Scientist: The target is a 2Fe-2S ferredoxin-type domain-containing protein.
Target sequence: MASHKVTLRLSQGIQVPFHSELHSCLLEALEDSRIPAEYQCREGYCGSCRVTLLKGKVGYKQHPLAFIQQGEILPCCCHPLSDIEIA
The starting binder is an antibody Fv, with each chain numbered sequentially from its first residue: VH: EVQLVQSGAEVKKPGDSLKISCKGSGYTFTKYDIGWVRQKPGKGLEWMGIIDTKEDETRYSPSSLGQVSISVDKSISTAYLQWSSLKASDTAMYYCARDAYDGGVTYVAPGFDYWGQGTLVTVSS VL: QSVLTQPPSVSAAPGQKVTISCSGSNSNELIELFSWYQQLPETAPKLLIYESNKRPSGIPDRFSGSKSGTSATLGITGLQTGDEADYYCGTIDVKQESHVFGTGTKVTVL

Predicted complex (target, then binder):
Amino acid sequence: MASHKVTLRLSQGIQVPFHSELHSCLLEALEDSRIPAEYQCREGYCGSCRVTLLKGKVGYKQHPLAFIQQGEILPCCCHPLSDIEIA
Amino acid sequence: EVQLVQSGAEVKKPGDSLKISCKGSGYTFTKYDIGWVRQKPGKGLEWMGIIDTKEDETRYSPSSLGQVSISVDKSISTAYLQWSSLKASDTAMYYCARDAYDGGVTYVAPGFDYWGQGTLVTVSS
Amino acid sequence: QSVLTQPPSVSAAPGQKVTISCSGSNSNELIELFSWYQQLPETAPKLLIYESNKRPSGIPDRFSGSKSGTSATLGITGLQTGDEADYYCGTIDVKQESHVFGTGTKVTVL
């Protein structure tokens, strides 16, 4: 069971917990902490949930179909593998 | 030329301490994680753990947690695998390997693109 | 505990094709992206396939990879005596935050 801190740079550095036993992806952790997040498909093919990863690492169980530029992640389908910071 | 050069073979007794090394060259050492992989005689590859060489953060397999220590000295581009008290069951070939995906801000994918030559550790009475 | 199961051995005559399966266990926390390694006798492993189907520079195109869900397949066409080695698949378990190697397959050239 893994727990990580998610730091929201654009929300004054508020930290949100991610717990692998509770959250199947980053978006679920954000939703549990009532952080507004944009999404449409929740499966990584549209890219609407796209945010910038400033620090740390994430993994994808299924590689997303949406185009991802360097430094971007899709909270709707990614899994933090360390403490992360997003913007 | 990316190279990972490991320290030489070791013959030890149960209870001995040991620290083996893996020196990286030909690339920016702190940009890539270093993993350690064990291969017991006649057996397959077993991932032991990995170190983020930039942040000095480690992850261990369940079987390695509390059994070994992984560390890095960034000033000499060297990763280490260390036992405080060896057991006969620690007899194995030990490889270091570079994660193919840099340790910066990115997603993680499987792949070790460069491997050390291996360090044979023999633990016997 | 995530396990990547491979057949213990496969064999074929020179010039033939072999395939090696790599199947994820019921844990289902594995990344659906795979690497493959070749370990020639008494040598370190070498990266053969990354991102399930891509070859590093220097790996001939008779080595190929594919995937379906948490399962992967390595194909070797035009089998040569120099291909006699152990082959391992690899992936990552996102819940355990661990790299996982397959159980290994010995390829024998008859």
């Amino acid at each position: 069971m893994a727990s990580h801190k998610v730091t929201l740079r654009l929300s004054q550095g508020i930290q949100v917990p991610f717990h692998s036993e509770l959250h199947s992806c980053l978006l679920e952790a954000l939703e549990d902490s009532r952080i507004p997040a944009e999404y449409q498909c929740r499966e990584g093919y549209c890219g609407s949930c796209r945010v910038t990863l400033l620090k740390g690492k994430v993994g994808y169980k299924q590689h997303p179909l949406a185009f991802i530029q360097q430094g971007e992640i899709l909270p709707c389908c990614c899994h933090p593998l360390s403490d992360i910071e997003i913007a | 030329e990316v190279q990972l050069v490991q320290s030489g073979a070791e013959v030890k007794k149960p209870g001995d301490s040991l620290k083996i090394s893996c020196k990286g060259s030909g690339y920016t050492f702190t940009k890539y994680d270093i993993g350690w992989v064990r291969q017991k005689p006649g057996k397959g590859l077993e991932w032991m753990g990995i170190i983020d060489t930039k942040e000095d953060e480690t992850r261990y397999s369940p079987s390695s947690l509390g059994q070994v220590s992984i560390s890095v000295d960034k000033s000499i581009s060297t990763a280490y695998l260390q036992w405080s008290s060896l057991k006969a069951s620690d007899t194995a070939m030990y490889y270091c390997a570079r994660d193919a995906y840099d340790g910066g801000v990115t997603y993680v994918a499987p792949g070790f693109d460069y491997w050390g030559q291996g360090t044979l550790v023999t633990v016997s009475s | 505990q995530s396990v990547l199961t491979q057949p213990p051995s496969v064999s074929a005559a020179p010039g033939q094709k072999v395939t090696i399966s790599c199947s994820g266990s019921n844990s289902n926390e594995l990344i659906e992206l795979f690497s493959w390694y070749q370990q020639l006798p008494e040598t370190a492993p070498k990266l053969l396939i990354y991102e399930s189907n891509k070859r590093p520079s220097g790996i001939p195109d008779r080595f190929s990879g594919s995937k379906s869900g948490t399962s992967a397949t390595l194909g070797i066409t035009g089998l040569q005596t120099g291909d006699e080695a152990d082959y391992y698949c690899g992936t990552i378990d996102v819940k355990q935050e661990s790299h996982v190697f397959g159980t290994g397959t010995k390829v024998t050239v008859l």
Every structure here, and every gain, loss or neutral result, is a computational estimate and not a measurement. Does the substitution valine 94 to serine, in light-chain CDR-L3, improve complementarity at the interface with the target?

Colleague: No, binding is predicted to worsen, so the starting design remains the parent. In the parent, light-chain Val94 rests against the target's Lys61, His79 and Leu81. The model can't place the serine version reliably, so its contacts are unknown. A likely reason is that serine is smaller and more polar, and so offers less to a nonpolar contact.

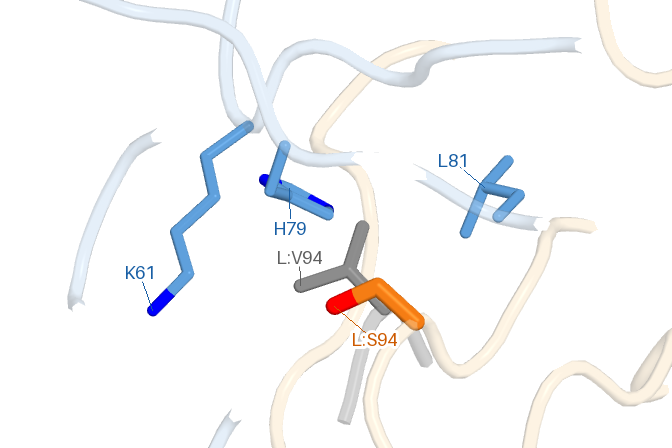
Light-chain valine 94 to serine, with the old side chain in gray, the new one in orange and target residues Lys61, His79 and Leu81 in blue. These views use one predicted model apiece and draw its polar contacts as dashes; the text follows the consensus of the predictions, so the two can differ.

Scientist: True or false: relative to the parent, glutamate 55 to glutamine in heavy-chain CDR-H2 would favor binding to the target.

Colleague: False; predicted binding is about the same, and the parent stands. Heavy-chain Glu55 only grazes the target's Lys55, and Gln55 has no lasting contact. Elsewhere, heavy-chain Asp33 and Asp52 lose their salt bridges with the target's Lys57, while the backbone of heavy-chain Val105 gains a hydrogen bond to Lys57 and light-chain Ile31 now touches Tyr60. Perhaps these shifts offset each other.

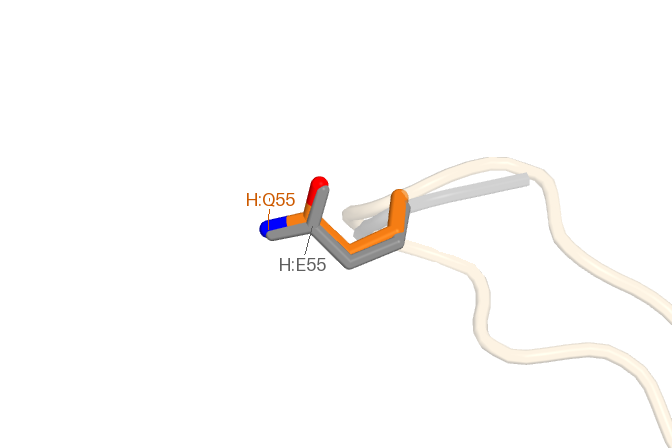
Heavy-chain glutamate 55 to glutamine, with the old binder laid onto the new pose and no target residue close enough to be drawn.

Scientist: What does glycine 103 to leucine, in heavy-chain CDR-H3, do to binding?

Colleague: Nothing notable; binding is predicted to hold steady, and the parent is kept. Heavy-chain Gly103 has no steady contact with the target, and Leu103 makes only a marginal one with Lys57. The salt bridge from heavy-chain Asp52 to Lys57 disappears. The added nonpolar bulk probably finds little to press against.

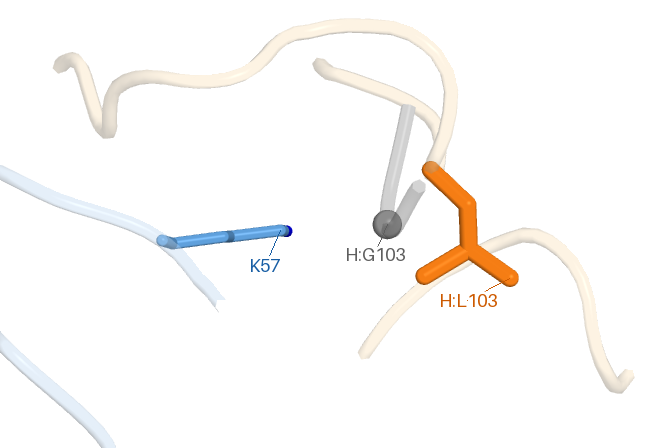
Heavy-chain glycine 103 to leucine, with target residue Lys57.

Scientist: Does tyrosine 107 to lysine, also in CDR-H3, leave binding intact?

Colleague: No, it is predicted to impair binding, and the parent is unchanged. Heavy-chain Tyr107 lies against the target's Val58, Tyr60 and His63. The lysine design has no reliable modelled pose, so its own contacts can't be read. A plausible reason is that lysine brings a positive charge to a spot where the parent makes mostly nonpolar and aromatic contacts.

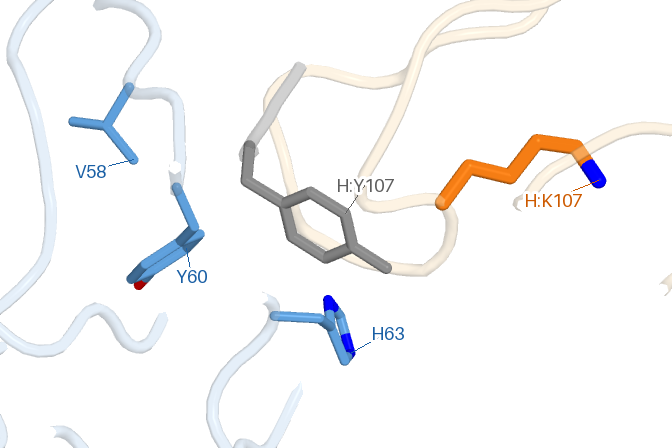
Heavy-chain tyrosine 107 to lysine, with the variant laid onto the earlier design's pose and target residues Val58, Tyr60 and His63.

Scientist: Could you say whether, after leucine 30 to glutamine in light-chain CDR-L1, the binder attaches to the target better than before?

Colleague: No, it is predicted to attach less well, and the parent stays. Light-chain Leu30 makes only slight contact with the target's Lys61, and the glutamine design can't be placed with confidence. So little contact doesn't explain the loss.

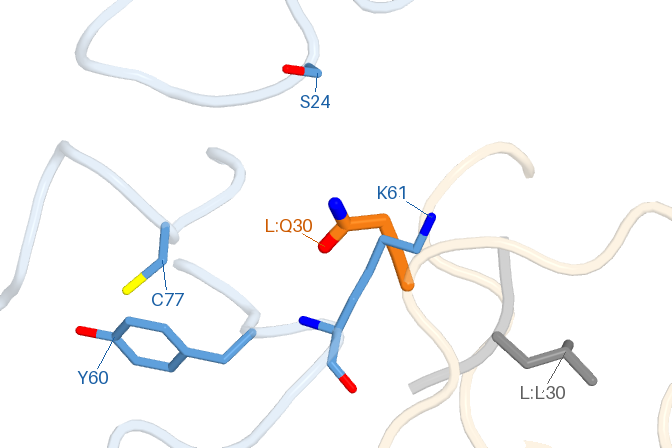
Light-chain leucine 30 to glutamine, with the variant laid onto the earlier design's pose and target residues Ser24, Tyr60, Lys61 and Cys77.

Scientist: Back to heavy-chain position 107. Does tyrosine to valine improve complementarity with the target?

Colleague: Yes, binding is predicted to improve, and this design becomes the parent. Val107 keeps the contact with the target's Tyr60 but gives up Val58 and His63. Also gone are the salt bridge from heavy-chain Asp52 to Lys57 and the hydrogen bond from light-chain Glu32 to Gln62. The contacts shrink, so they don't account for the gain. At most, the result suggests that a smaller nonpolar side chain suits this spot.

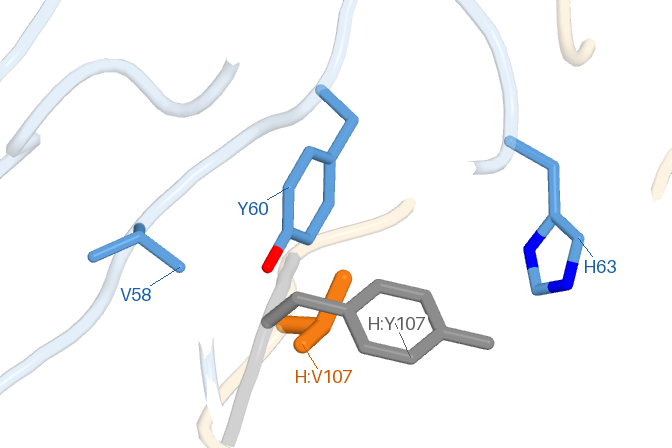
Heavy-chain tyrosine 107 to valine, with target residues Val58, Tyr60 and His63.

Scientist: True or false: relative to this new parent, glutamate 57 to aspartate in heavy-chain CDR-H2 would favor binding.

Colleague: False; binding is predicted to be about the same, and the parent remains. Neither heavy-chain Glu57 nor Asp57 holds a steady contact with the target. The substitution keeps the negative charge and only shortens the side chain, which fits a neutral result.

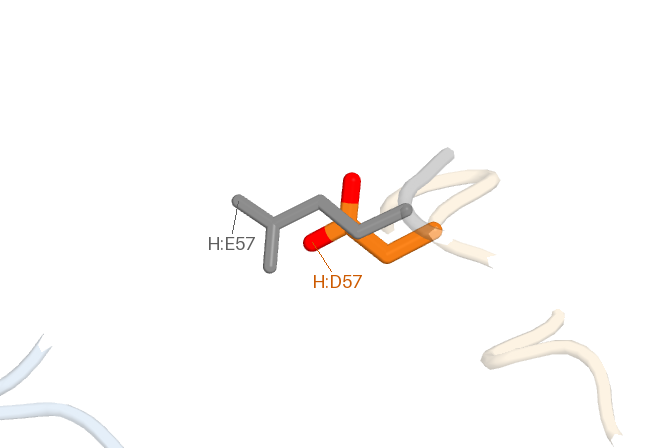
Heavy-chain glutamate 57 to aspartate, with no target residue close enough to be drawn.

Scientist: And what does the same exchange at heavy-chain position 55, glutamate to aspartate, do to binding?

Colleague: Nothing notable is predicted, and the parent carries on. In this parent, heavy-chain Glu55 has no steady target contact, and Asp55 has none either. Again the charge is preserved, so little changes.

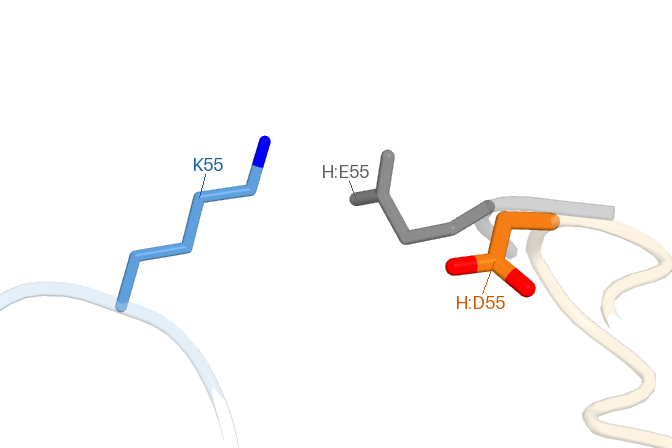
Heavy-chain glutamate 55 to aspartate, with target residue Lys55.

Scientist: Does glutamate 97 to serine, in light-chain CDR-L3, leave binding intact?

Colleague: Yes, and it is predicted to improve it, so this design is the new parent. Light-chain Glu97 hydrogen-bonds to the target's His4 and touches Ala2 and Leu81. Ser97 keeps the hydrogen bond and the Leu81 contact but loses Ala2. Elsewhere, the heavy-chain Asp52 salt bridge with Lys57 and the light-chain Glu32 hydrogen bond to Gln62 return, and light-chain Lys95 reaches Met1. Serine may suit the site because it is small and uncharged yet can still hydrogen-bond.

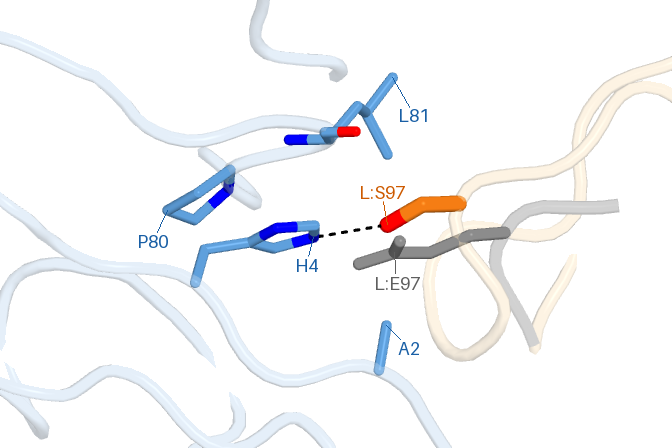
Light-chain glutamate 97 to serine, with target residues Ala2, His4, Pro80 and Leu81.

Scientist: With serine 97 now changed to leucine, does the binder attach to the target better than before?

Colleague: No, it is predicted to attach far less well, and the serine parent stays. The leucine design has no dependable pose, so its contacts are unknown. Leucine's side chain can't form the hydrogen bond that Ser97 makes with the target's His4, which probably contributes.

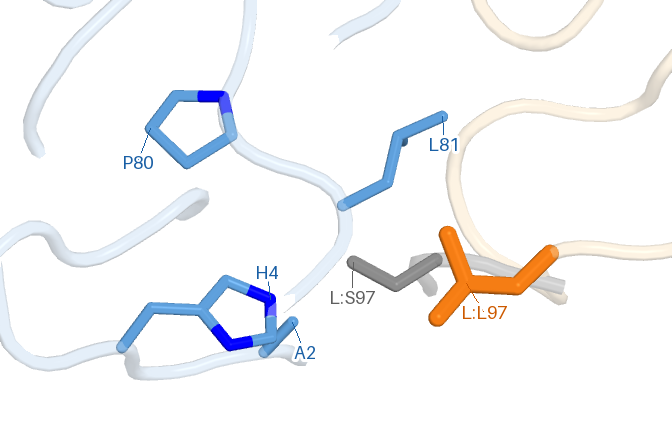
Light-chain serine 97 to leucine, with target residues Ala2, His4, Pro80 and Leu81.

Scientist: The next design has two substitutions: heavy-chain glutamate 57 to arginine and light-chain leucine 30 to asparagine. Do they improve complementarity with the target?

Colleague: No, binding is predicted to worsen greatly, and the parent is retained. In this parent, heavy-chain Glu57 forms a salt bridge with the target's Lys55, while light-chain Leu30 just brushes Lys61. The pair can't be placed reliably. Arginine would set a positive charge near Lys55, a possible reason, but the two effects can't be separated.

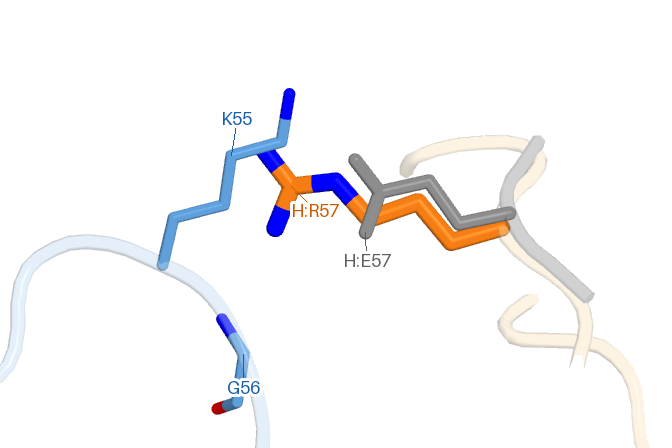
Heavy-chain glutamate 57 to arginine, from the design that also carries light-chain leucine 30 to asparagine, with the variant laid onto the earlier design's pose and target residues Lys55 and Gly56.

Scientist: True or false: relative to the parent, light-chain isoleucine 31 to tyrosine together with valine 94 to tryptophan would favor binding.

Colleague: False; together they are predicted to weaken it severely, and the parent holds. Ile31 touches only the target's Tyr60, whereas Tyr31 meets Gly59, Tyr60, Lys61 and His79 and hydrogen-bonds to the backbone of Tyr60. Trp94 touches Ser24 and His79, losing Val94's contacts with Lys61 and Leu81. A backbone hydrogen bond between heavy-chain Thr106 and Val58 also goes. The contacts don't settle why the result is so poor, or which substitution is to blame.

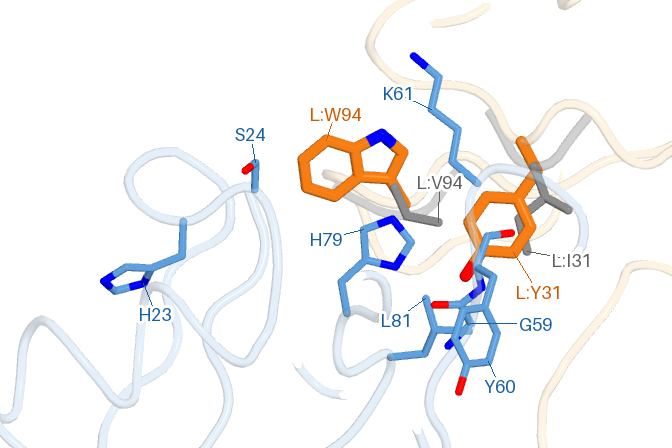
Light-chain isoleucine 31 to tyrosine and valine 94 to tryptophan, with target residues His23, Ser24, Gly59, Tyr60, Lys61, His79 and Leu81.

Scientist: What does light-chain serine 97 to tyrosine do to binding?

Colleague: It is predicted to weaken binding, so Ser97 stays in the parent. Tyr97 touches the target's Lys57 and Leu81, but the hydrogen bond to His4 is lost. Neighboring light-chain residues lose contacts too: Val94 with Leu81, and Lys95 with Met1 and Ala2. Tyrosine's bulk may be what disturbs them.

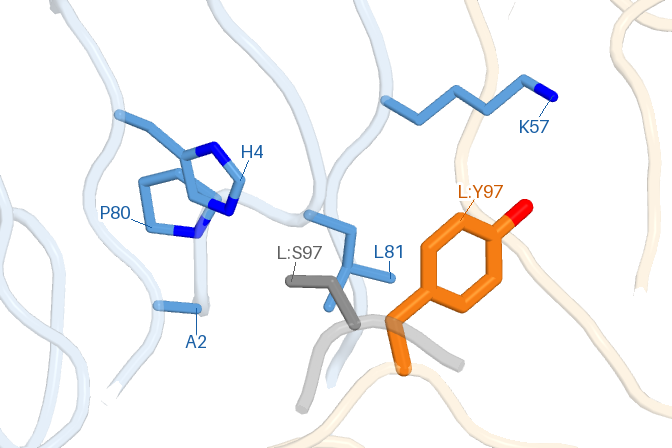
Light-chain serine 97 to tyrosine, with target residues Ala2, His4, Lys57, Pro80 and Leu81.

Scientist: Does light-chain valine 94 to leucine leave binding intact?

Colleague: Yes, and it is predicted to improve it; this design becomes the parent. Leu94 keeps Val94's contacts with the target's Lys61 and His79 and adds Gly59, though Leu81 drops out. Light-chain Glu32 gains a salt bridge with Lys61. Leucine is nonpolar like valine but slightly larger, which may help it fill this site.

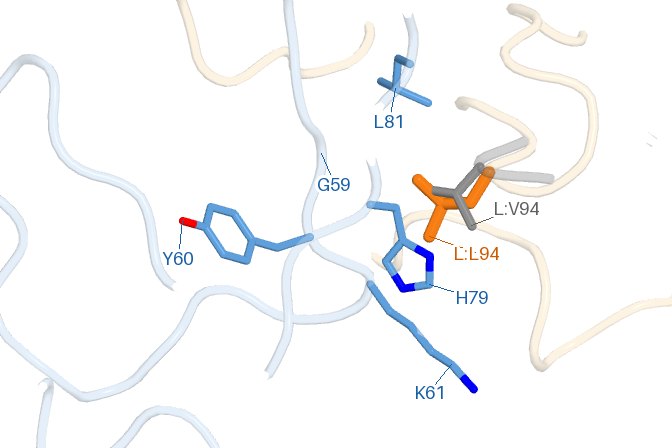
Light-chain valine 94 to leucine, with target residues Gly59, Tyr60, Lys61, His79 and Leu81.

Scientist: After heavy-chain valine 108 to tyrosine and light-chain leucine 33 to tyrosine, made together, does the binder attach better than before?

Colleague: Yes, it is predicted to attach better, and both substitutions enter the parent. Heavy-chain Tyr108 still lies against the target's Lys57 and Leu81 but loses a backbone hydrogen bond with Val58. Light-chain Leu33 had no steady contact; Tyr33 hydrogen-bonds to His63. Heavy-chain Arg59 now touches Leu81 and Ser82, while heavy-chain Asp52 loses its salt bridge with Lys57. Tyrosine's ability to hydrogen-bond may help at position 33, but the pair was never split.

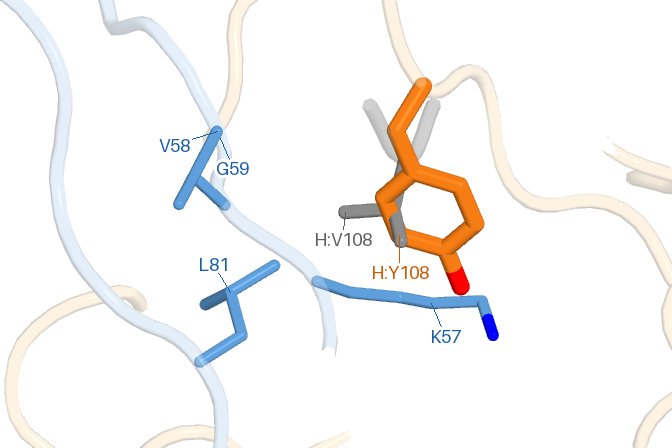
Heavy-chain valine 108 to tyrosine, from the design that also carries light-chain leucine 33 to tyrosine, with target residues Lys57, Val58, Gly59 and Leu81.

Scientist: Does light-chain glutamate 32 to glycine, in CDR-L1, improve complementarity with the target?

Colleague: No, binding is predicted to worsen greatly, and the parent keeps Glu32. That glutamate hydrogen-bonds with the target's Tyr60, backbone to backbone, and its side chain hydrogen-bonds to His63 while lying against Gln62 and His63. Gly32 scarcely meets Tyr60. Having no side chain to replace those contacts is the likely reason.

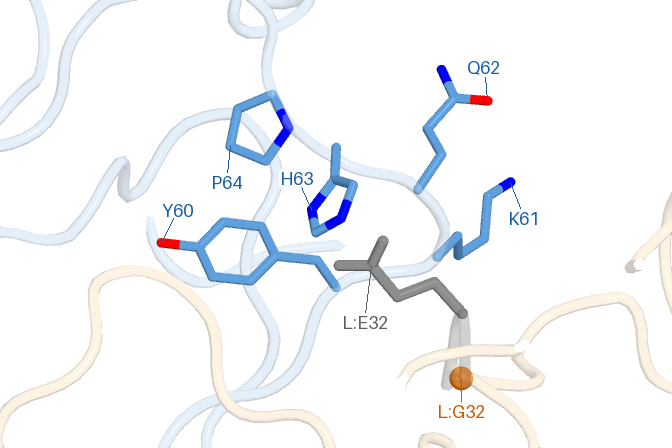
Light-chain glutamate 32 to glycine, with target residues Tyr60, Lys61, Gln62, His63 and Pro64.

Scientist: True or false: relative to the parent, light-chain isoleucine 92 to leucine, in CDR-L3, would favor binding.

Colleague: False; it is predicted to disfavor binding strongly, and the parent keeps Ile92. Both side chains touch the target's Leu81. Farther away, heavy-chain Glu55 loses its salt bridge with Lys55, Arg59 its contact with Leu81, and Val107 its contact with Tyr60. Why so mild a substitution would cause this isn't clear from the contacts.

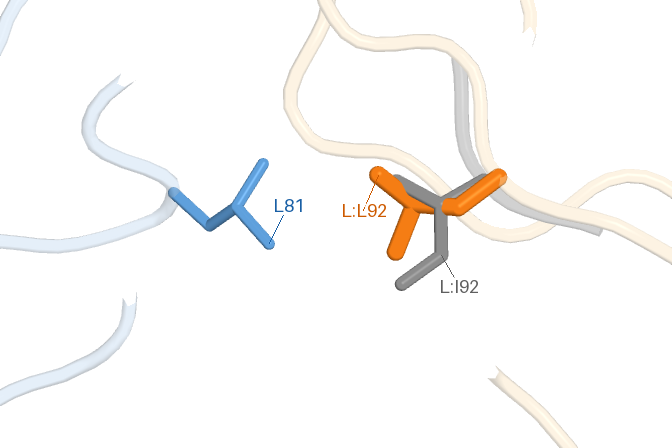
Light-chain isoleucine 92 to leucine, with target residue Leu81.

Scientist: What does heavy-chain threonine 106 to glycine, in CDR-H3, do to binding?

Colleague: It is predicted to weaken binding, so the parent stands. Thr106 lies against the target's Ile68, Gln69 and Gln70; Gly106 has only faint contact with Leu53 and Val58. Heavy-chain Glu55 also loses its salt bridge with Lys55. Glycine has no side chain to take threonine's place, which probably matters.

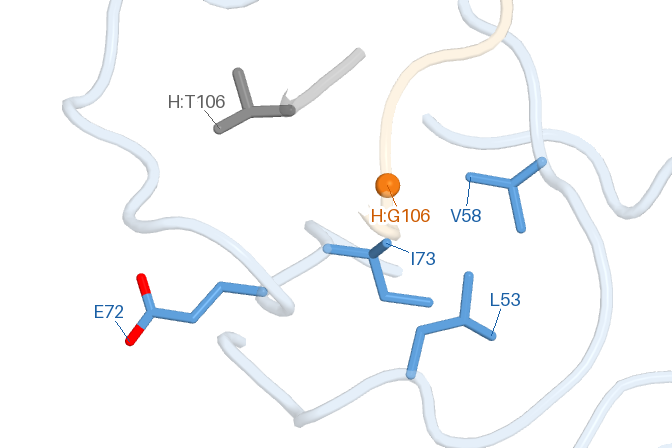
Heavy-chain threonine 106 to glycine, with the old binder laid onto the new pose and target residues Leu53, Val58, Glu72 and Ile73.

Scientist: That is every substitution I have. Which design is best overall?

Colleague: The current parent, predicted to be far better than the start. It carries tyrosine 107 to valine and valine 108 to tyrosine in the heavy-chain, and leucine 33 to tyrosine, valine 94 to leucine and glutamate 97 to serine in the light-chain.
Final sequence: VH: EVQLVQSGAEVKKPGDSLKISCKGSGYTFTKYDIGWVRQKPGKGLEWMGIIDTKEDETRYSPSSLGQVSISVDKSISTAYLQWSSLKASDTAMYYCARDAYDGGVTVYAPGFDYWGQGTLVTVSS VL: QSVLTQPPSVSAAPGQKVTISCSGSNSNELIEYFSWYQQLPETAPKLLIYESNKRPSGIPDRFSGSKSGTSATLGITGLQTGDEADYYCGTIDLKQSSHVFGTGTKVTVL

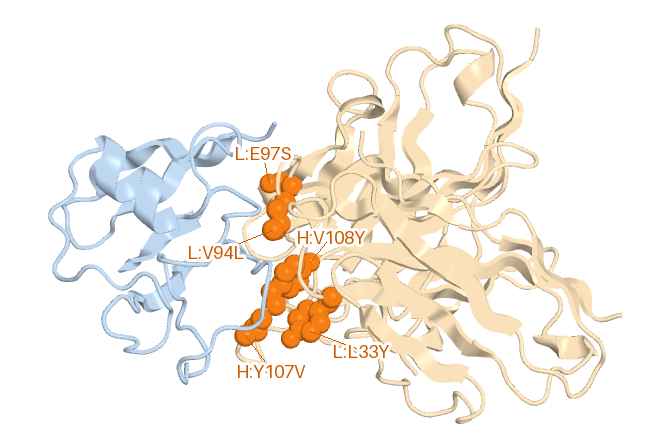
The whole final complex, with the target in pale blue, the binder in pale orange and the side chains that differ from the start as orange spheres.

Scientist: So what does this target want from a binder?

Colleague: In the light-chain, the predictions favor a medium-sized nonpolar residue at 94, near Lys61 and His79: leucine over valine, and valine over serine. Position 97 favors small, polar serine beside His4 and Leu81, over glutamate, leucine or tyrosine. Keep Glu32 for His63, and keep Ile92 and Leu30, though the reasons for those two are unclear.

In the heavy-chain, position 107 favors valine over tyrosine, and lysine is best avoided. Thr106 is worth keeping over glycine. Tyrosines at heavy-chain 108 and light-chain 33 are favored only as a pair.

The target's Lys55 and Lys57 suit acidic neighbors, such as heavy-chain Asp33 and Glu55. Still, single salt bridges are weak guides: the one from Asp52 comes and goes without tracking the outcome, and position 55 tolerated glutamine in the starting design. Arginine at heavy-chain 57 looks risky, though it was tried only alongside another substitution. So did tryptophan at light-chain 94, where added contacts nearby didn't bring better predicted binding.